Designing a minibinder against a Staphylococcaceae SH3 domain-containing protein

The target is an SH3 domain-containing protein from Staphylococcaceae: MKDYFISQIKTYYDGEIPKGSTVKPSKPSSNISSGKWQKNQYGTWWMKESATFTCGGSPILARVGSPFLSAQEGYWFQPGGYVNYDEVCIQDGHVWIGYTFKGVRYYLPIRTVKGTPPNHVAGSLWGTIK

The starting binder is: MKEIRRLYRAMKNARGPDEYYDLDDAFMEAGARAGLSKRERKELMRMHREASRIHIARIEAARRAA

Modelled complex:
């Protein structure tokens, strides 16, 4: 199981915890474990993936509740901030990672992307993944 | 910071989504490479947030026009 809480306390918090305001947190994240992309009712492509992302040299703004550029602002990851995530999404020209912190679902854009699965082409990663 | 500001201005004036995303990658890479101070990182954050806001507005407007 992922060790979620320790990695996020040390380096990432740079703002208020926003209240969840979007109705777009996806339900269909439950039992898909095959590594194949699924498309939800909002048109977001997603799959389950568990790994650790570490923010690179440019800060990144996490969004609350859904992987949309229009979603409520959360907090900024600063260089070296990291998170254990359990979901990957493609939405709004970006690849997003999804994770839960203190009961709130966040999504973080980690690179750009053109096209849709399986023929999508991703840009440079804005950090590192282990 | 000059290159980062140049890219920010280009992002605001991008002609379409693909050009915006290419510039977004370049902006993020330039920021990562530059070894920015805390103050400079805050300026980068403000620029990226504003460019994103303009881009979102354009996407929304294009959807209404369709």
């Amino acid at each position: 199981m992922k060790d979620y809480f320790i990695s996020q306390i040390k380096t990432y918090y740079d703002g208020e915890i926003p209240k969840g305001s979007t109705v777009k947190p996806s339900k269909p994240s439950s039992n898909i474990s095959s590594g194949k992309w699924q498309k939800n009712q909002y048109g977001t492509w997603w799959m389950k993936e568990s790994a650790t992302f570490t923010c690179g040299g440019s800060p990144i703004l996490a969004r609350v509740g859904s992987p949309f550029l229009s979603a409520q602002e959360g907090y900024w990851f600063q260089p070296g901030g990291y998170v254990n995530y359990d979901e990957v999404c493609i939405q709004d020209g970006h690849v997003w990672i999804g994770y839960t912190f203190k009961g709130v679902r966040y999504y973080l854009p980690i690179r750009t992307v053109k096209g849709t699965p399986p023929n999508h082409v991703a840009g440079s990663l804005w950090g590192t993944i282990k | 910071m000059k290159e980062i500001r140049r890219l920010y201005r280009a992002m605001k004036n991008a002609r379409g989504p693909d050009e915006y995303y290419d510039l977004d990658d370049a902006f993020m890479e330039a920021g990562a490479r530059a070894g920015l101070s805390k103050r400079e990182r805050k300026e980068l954050m403000r620029m990226h947030r504003e460019a994103s806001r303009i881009h979102i507005a354009r996407i929304e407007a294009a959807r209404r026009a369709a």

All structures and outcomes here are computed predictions, untested by experiment.

The first design makes two replacements, M28W and E29Y. Binder M28 rests against target S58 and W126, while E29 hydrogen-bonds to target S124. The change is predicted to hurt binding badly, so the start remains the running best. No reliable binding arrangement emerges. The rings may be too bulky, though either could be responsible.

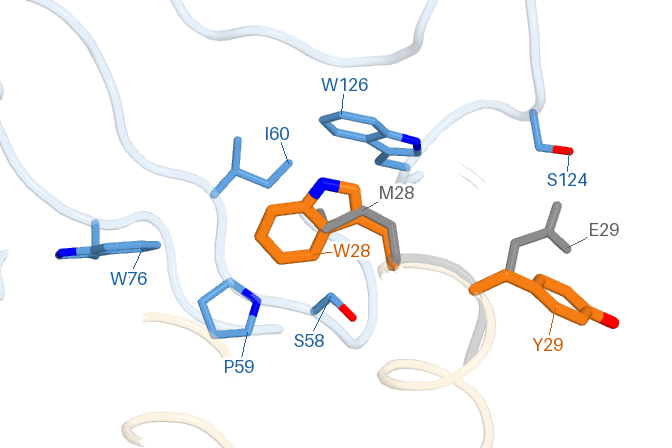
M28W and E29Y overlaid on the earlier pose near target S58, S124 and W126, with old side chains gray, new ones orange and target residues blue. In every panel, a dashed line is a polar contact in that particular model; some don't hold up in repeat predictions, and the text doesn't count them.

Next come R49Y and I56V in binder helix 3. R49 forms a salt bridge with target E73, and I56 touches target L69 and S70. The modelled complex binds more tightly than the running best, and both replacements are kept. Y49 hydrogen-bonds to target E73 and reaches target L61, while V56 preserves the isoleucine's contacts. Either the added packing or the smaller valine could help.

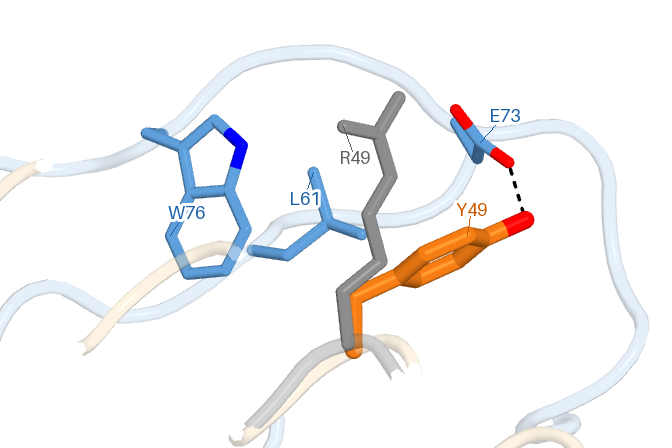
R49Y beside target L61, E73 and W76.

L44F replaces a leucine that only grazes target S58 and P59. The predicted interface is likely better than that of the running best, so F44 stays. Its ring settles against both residues, probably filling space that leucine leaves open. Aromatic rings often pack well against proline.

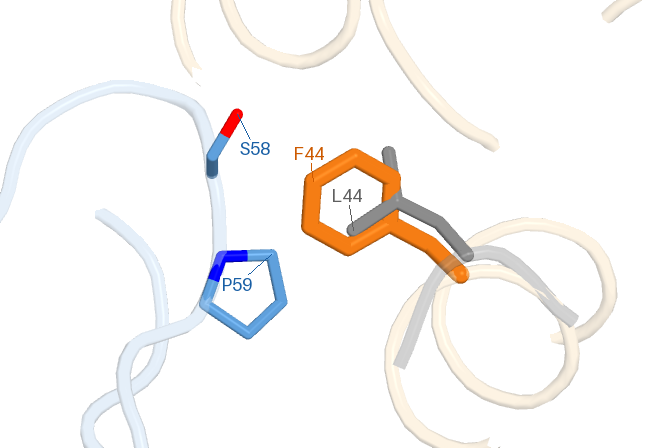
L44F beside target S58 and P59.

R41L and F44R change two neighbors of target P59, with R41 also touching target P79 and F44 target S58. Predicted affinity sinks far below the running best, and the pair is dropped. The binder finds no convincing placement, perhaps because the packing around these prolines is disturbed.

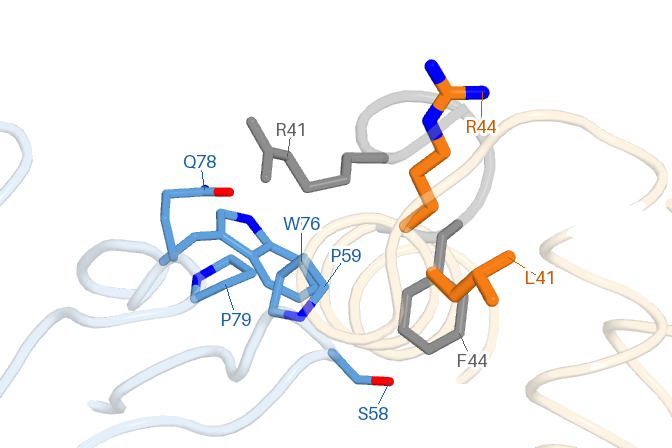
R41L and F44R overlaid on the earlier pose near target S58, P59 and P79.

Another design combines D24Q and M45I. D24 hydrogen-bonds to target H94 and touches target W126, while M45 lies against target P59 and W76. The change is predicted to hurt binding and is set aside. Both new residues keep those partners, so the local contacts do not explain the decline.

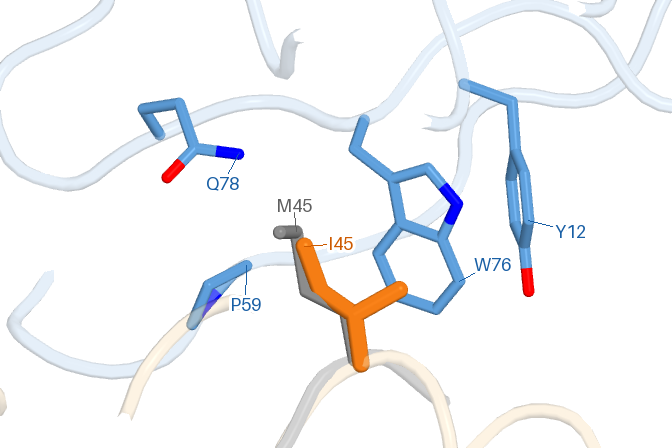
M45I near target P59 and W76, with the old binder overlaid on the new pose.

S52M lengthens a side chain that just brushes target R63. The complex is expected to bind about as tightly as the running best, which keeps its serine. Methionine reaches target L61, but that hydrophobic contact apparently adds little.

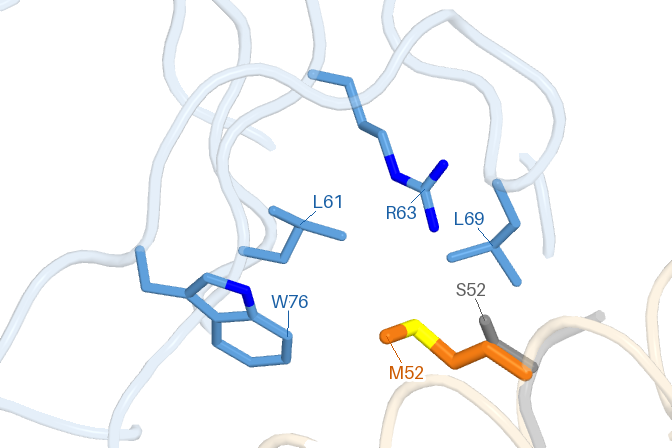
S52M among target L61, R63, L69 and W76.

Y21S and D24Y both sit in binder helix 2. Y21 hydrogen-bonds to the backbone of target D92 and covers target G93, H94 and T112, while D24 bonds to that same histidine. The computed interface is far worse than that of the running best, and neither is kept. S21 touches only target K114, and Y24 meets target H94 without the hydrogen bond. Lost packing at 21 and lost bonding at 24 are both plausible causes.

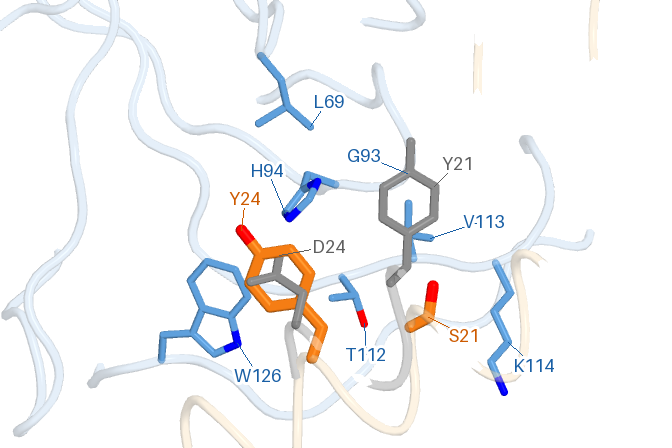
Y21S and D24Y near target H94, T112, K114 and W126.

I59M alters a binder residue with no consistent target contact. Predicted affinity probably rises above the running best, and M59 is carried forward. It only skims target D92, too little to explain the gain.

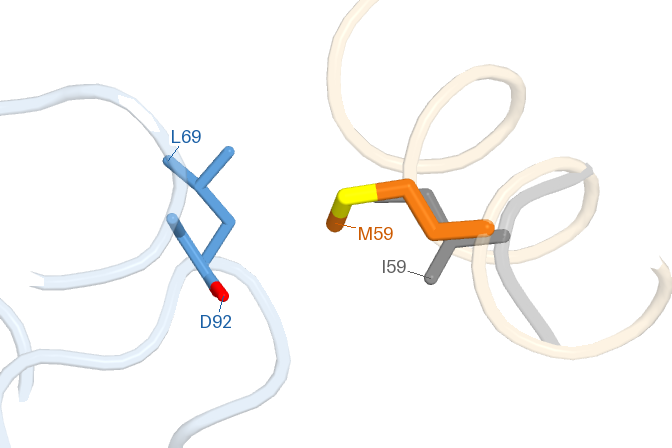
I59M near target L69 and D92.

D25Y comes paired with E60K. D25 hydrogen-bonds to target T112 and W126, while binder E60 hardly reaches target S70. The change is predicted to hurt binding severely and is discarded. The binder shifts, Y25 makes neither hydrogen bond, and binder D22 loses its salt bridge to target K114. With K60 merely brushing target Y12, the bulky tyrosine is the likelier cause, though it is not tried alone.

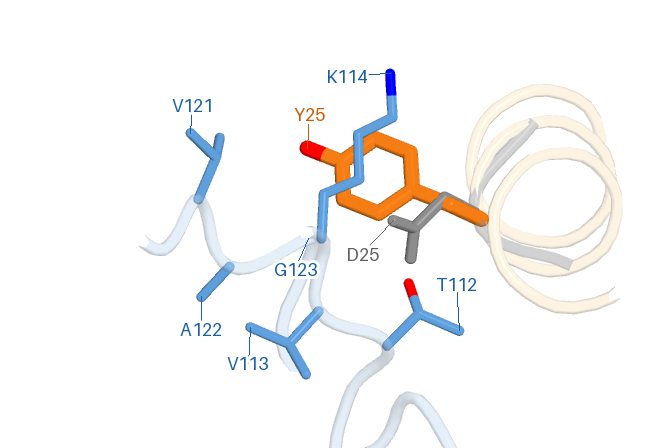
D25Y near target T112, K114 and G123, with the old binder overlaid on the new pose.

The next design joins Y21L with S52M. Y21 spans target D92 to H94 and T112, and S52 lies at the edge of target R63. The modelled complex binds more tightly than the running best, and both are adopted. L21 gives up the backbone hydrogen bond and nestles against target G93, T112 and K114, while M52 meets target L61. Since S52M alone was neutral earlier, leucine's fit probably supplies the gain.

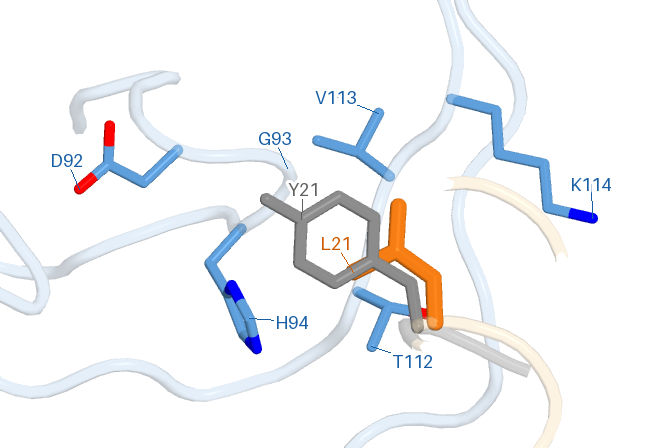
Y21L beside target D92, G93, T112 and K114.

L21A and D24N trim the leucine lying on target G93, T112 and K114 and neutralize the aspartate bonded to target H94. The predicted interface is likely worse than that of the running best, which stands. N24 retains the hydrogen bond, but A21 reaches only target T112. Reduced packing may be the cost, or the missing charge may matter.

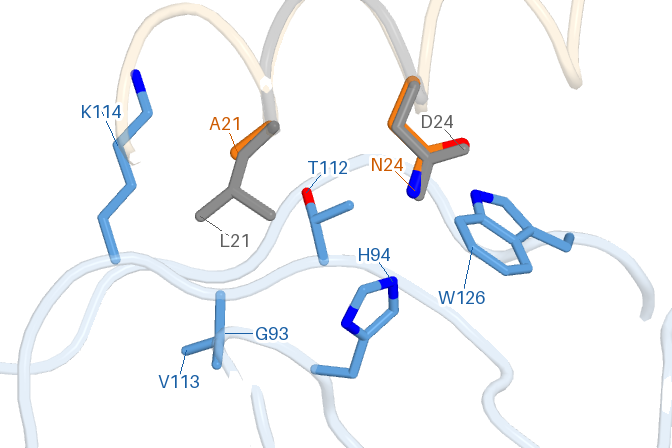
L21A and D24N near target G93, H94, T112 and K114.

D22E and R41G alter the binder's salt bridge to target K114 and its contact with target P59 and P79. Expected affinity falls far below the running best, so neither stays. E22 preserves the bridge, whereas G41 has no lasting contact. Losing arginine's long side chain seems the main problem, and glycine may also loosen the helix.

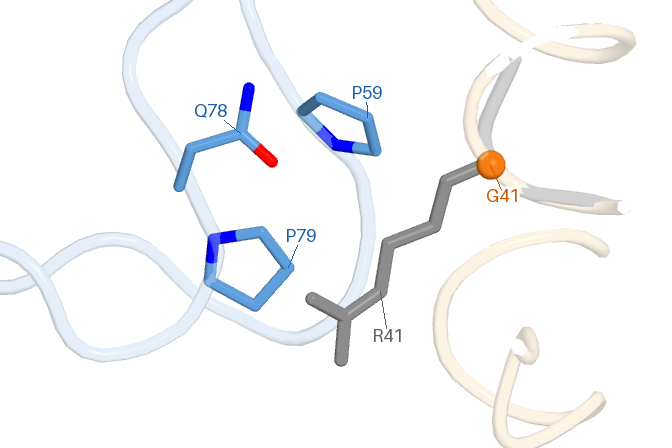
R41G beside target P59, Q78 and P79.

L21H and D25I flank target T112, which L21 rests against and D25 hydrogen-bonds to, along with target W126. The change is predicted to hurt binding greatly and is not kept. No dependable bound structure results. Isoleucine's side chain cannot hydrogen-bond, which may be the reason, though histidine could contribute.

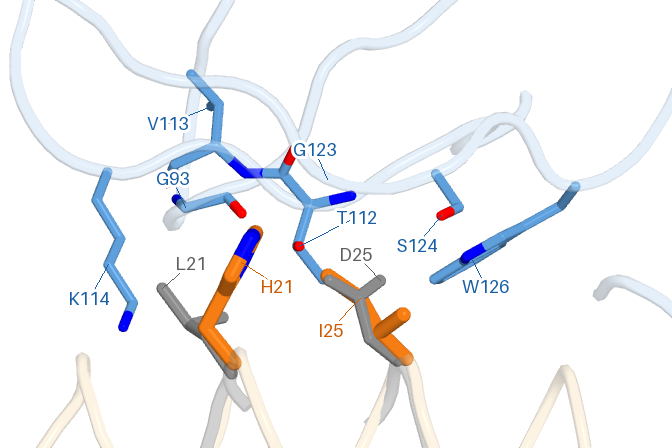
L21H and D25I overlaid on the earlier pose near target T112, K114 and W126.

D25E extends the acid bonded to target T112 and W126 by one carbon. The complex is predicted to bind about as tightly as the running best, so aspartate remains. Glutamate hydrogen-bonds to target S124 and W126, apparently an even trade.

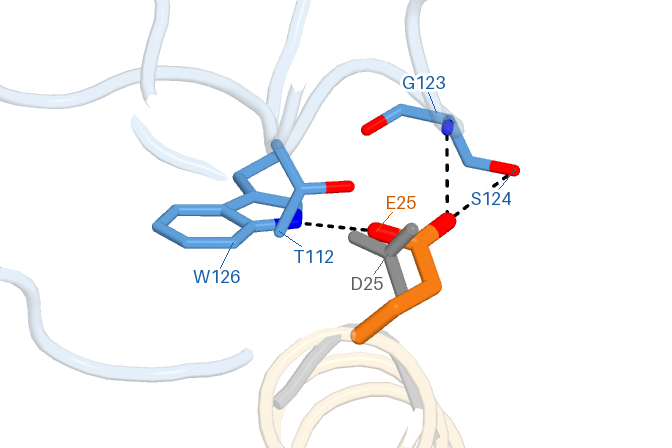
D25E among target T112, G123, S124 and W126.

D25L puts leucine in place of the same aspartate, the partner of target T112 and W126. The computed interface is far worse than that of the running best, and D25 stays. The binder has no trustworthy placement. Leucine resembles aspartate in shape, so this single replacement suggests that the site needs the acid's polar chemistry.

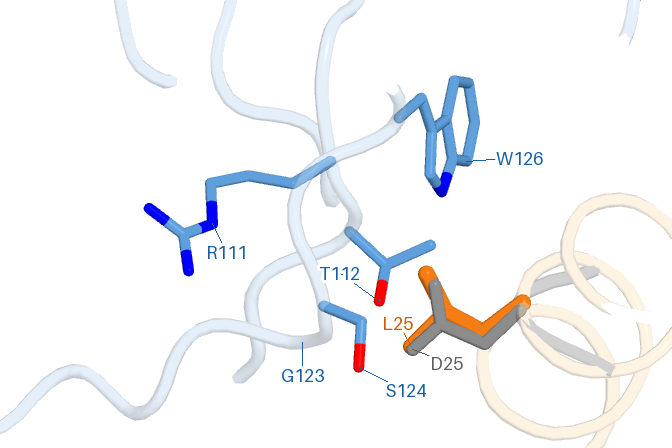
D25L overlaid on the earlier pose near target T112, S124 and W126.

D25E returns alongside A32Q. D25 bonds to target T112 and W126, while A32 touches target G57 and bonds through its backbone to target S58. Predicted affinity probably stays level with the running best, and neither is adopted. E25 keeps both bonds and adds target S124, and Q32 reaches target W126. As D25E alone is also neutral, glutamine appears to add little.

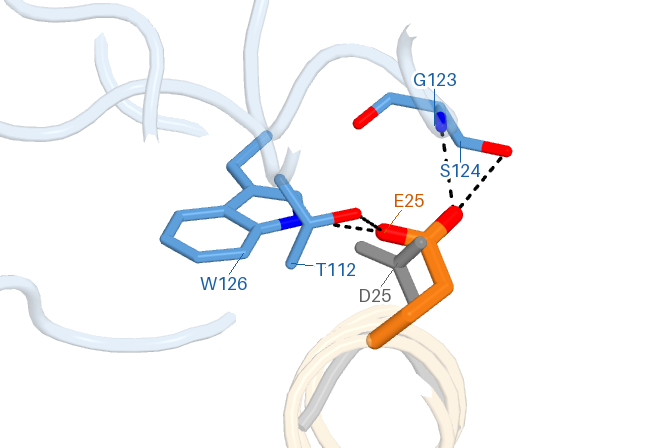
D25E beside target T112, G123, S124 and W126.

E29M is tried with Y49R, a return to arginine. In the running best, E29 has no stable contact, and Y49 leans on target L61, E73 and W76. The change is predicted to help binding, and both are kept. M29 lies against target S124, R49 restores the salt bridge to target E73, and binder D25 switches from target T112 to S124. Position 49 has now changed in both directions within improved pairs, so neither residue is shown to be superior.

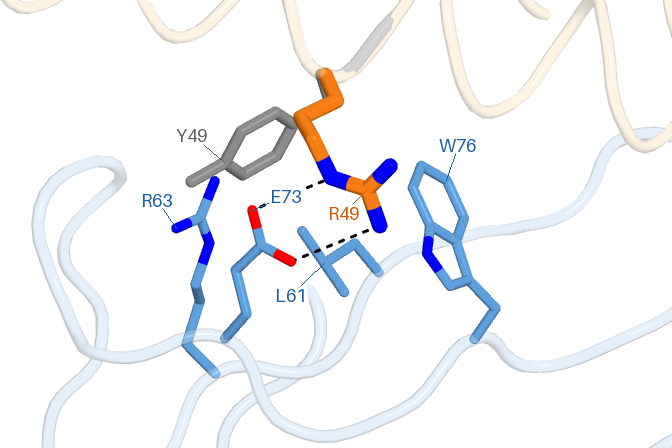
Y49R beside target L61, E73 and W76.

D24F and M28N replace the aspartate bonded to target H94 and the methionine lying across target S58, I60 and W126. The modelled complex binds far less tightly than the running best, and both are dropped. F24 touches target H94 without a hydrogen bond, and N28 no longer packs against target S58 or I60. Either loss could account for the fall.

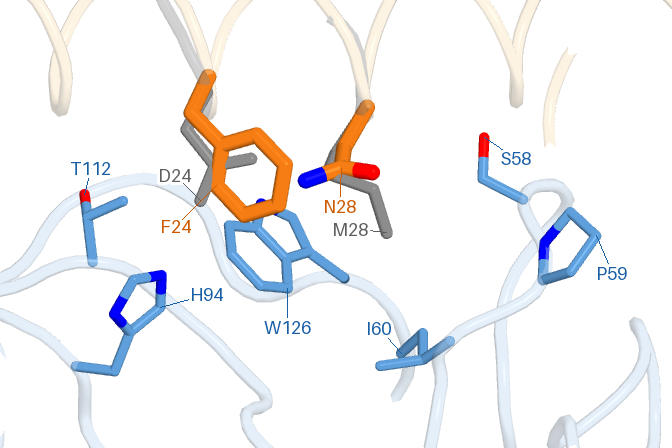
D24F and M28N near target S58, I60, H94 and W126.

The best design overall carries Y21L, E29M, L44F, S52M, I56V and I59M. It has a confidently modelled interface and is predicted to bind far better than the start.

Its sequence is: MKEIRRLYRAMKNARGPDEYLDLDDAFMMAGARAGLSKRERKEFMRMHREAMRIHVARMEAARRAA

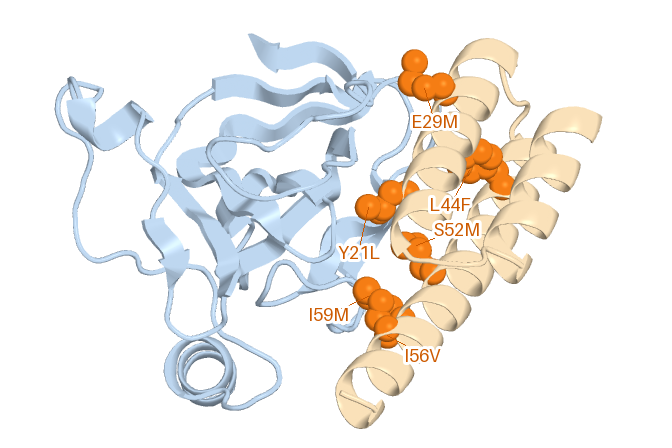
The whole final complex, with the target pale blue, the binder pale orange and side chains that differ from the start as orange spheres.

On binder helix 2, the predictions favor acids set among moderately sized hydrophobic residues. The clearest preference is aspartate or glutamate at 25, bonding to target W126 and to T112 or S124. Evidence from paired replacements supports aspartate at 24 for target H94, leucine at 21 against target G93, T112 and K114, and methionine at 28 against target I60 and W126. The best design also keeps an acid at 22 for target K114 and has methionine at 29 beside target S124.

On helix 3, the predictions favor surrounding target P59 with phenylalanine at 44 and, less certainly, arginine at 41 and methionine at 45. Arginine or tyrosine at 49 can engage target E73, methionine at 52 and valine at 56 are accommodated, and methionine at 59 helps for unclear reasons. Above all, they argue against a hydrophobic residue at 25. Paired replacements also caution against aromatic rings at 24, 28 or 29, very small residues at 21, and giving up arginine at 41.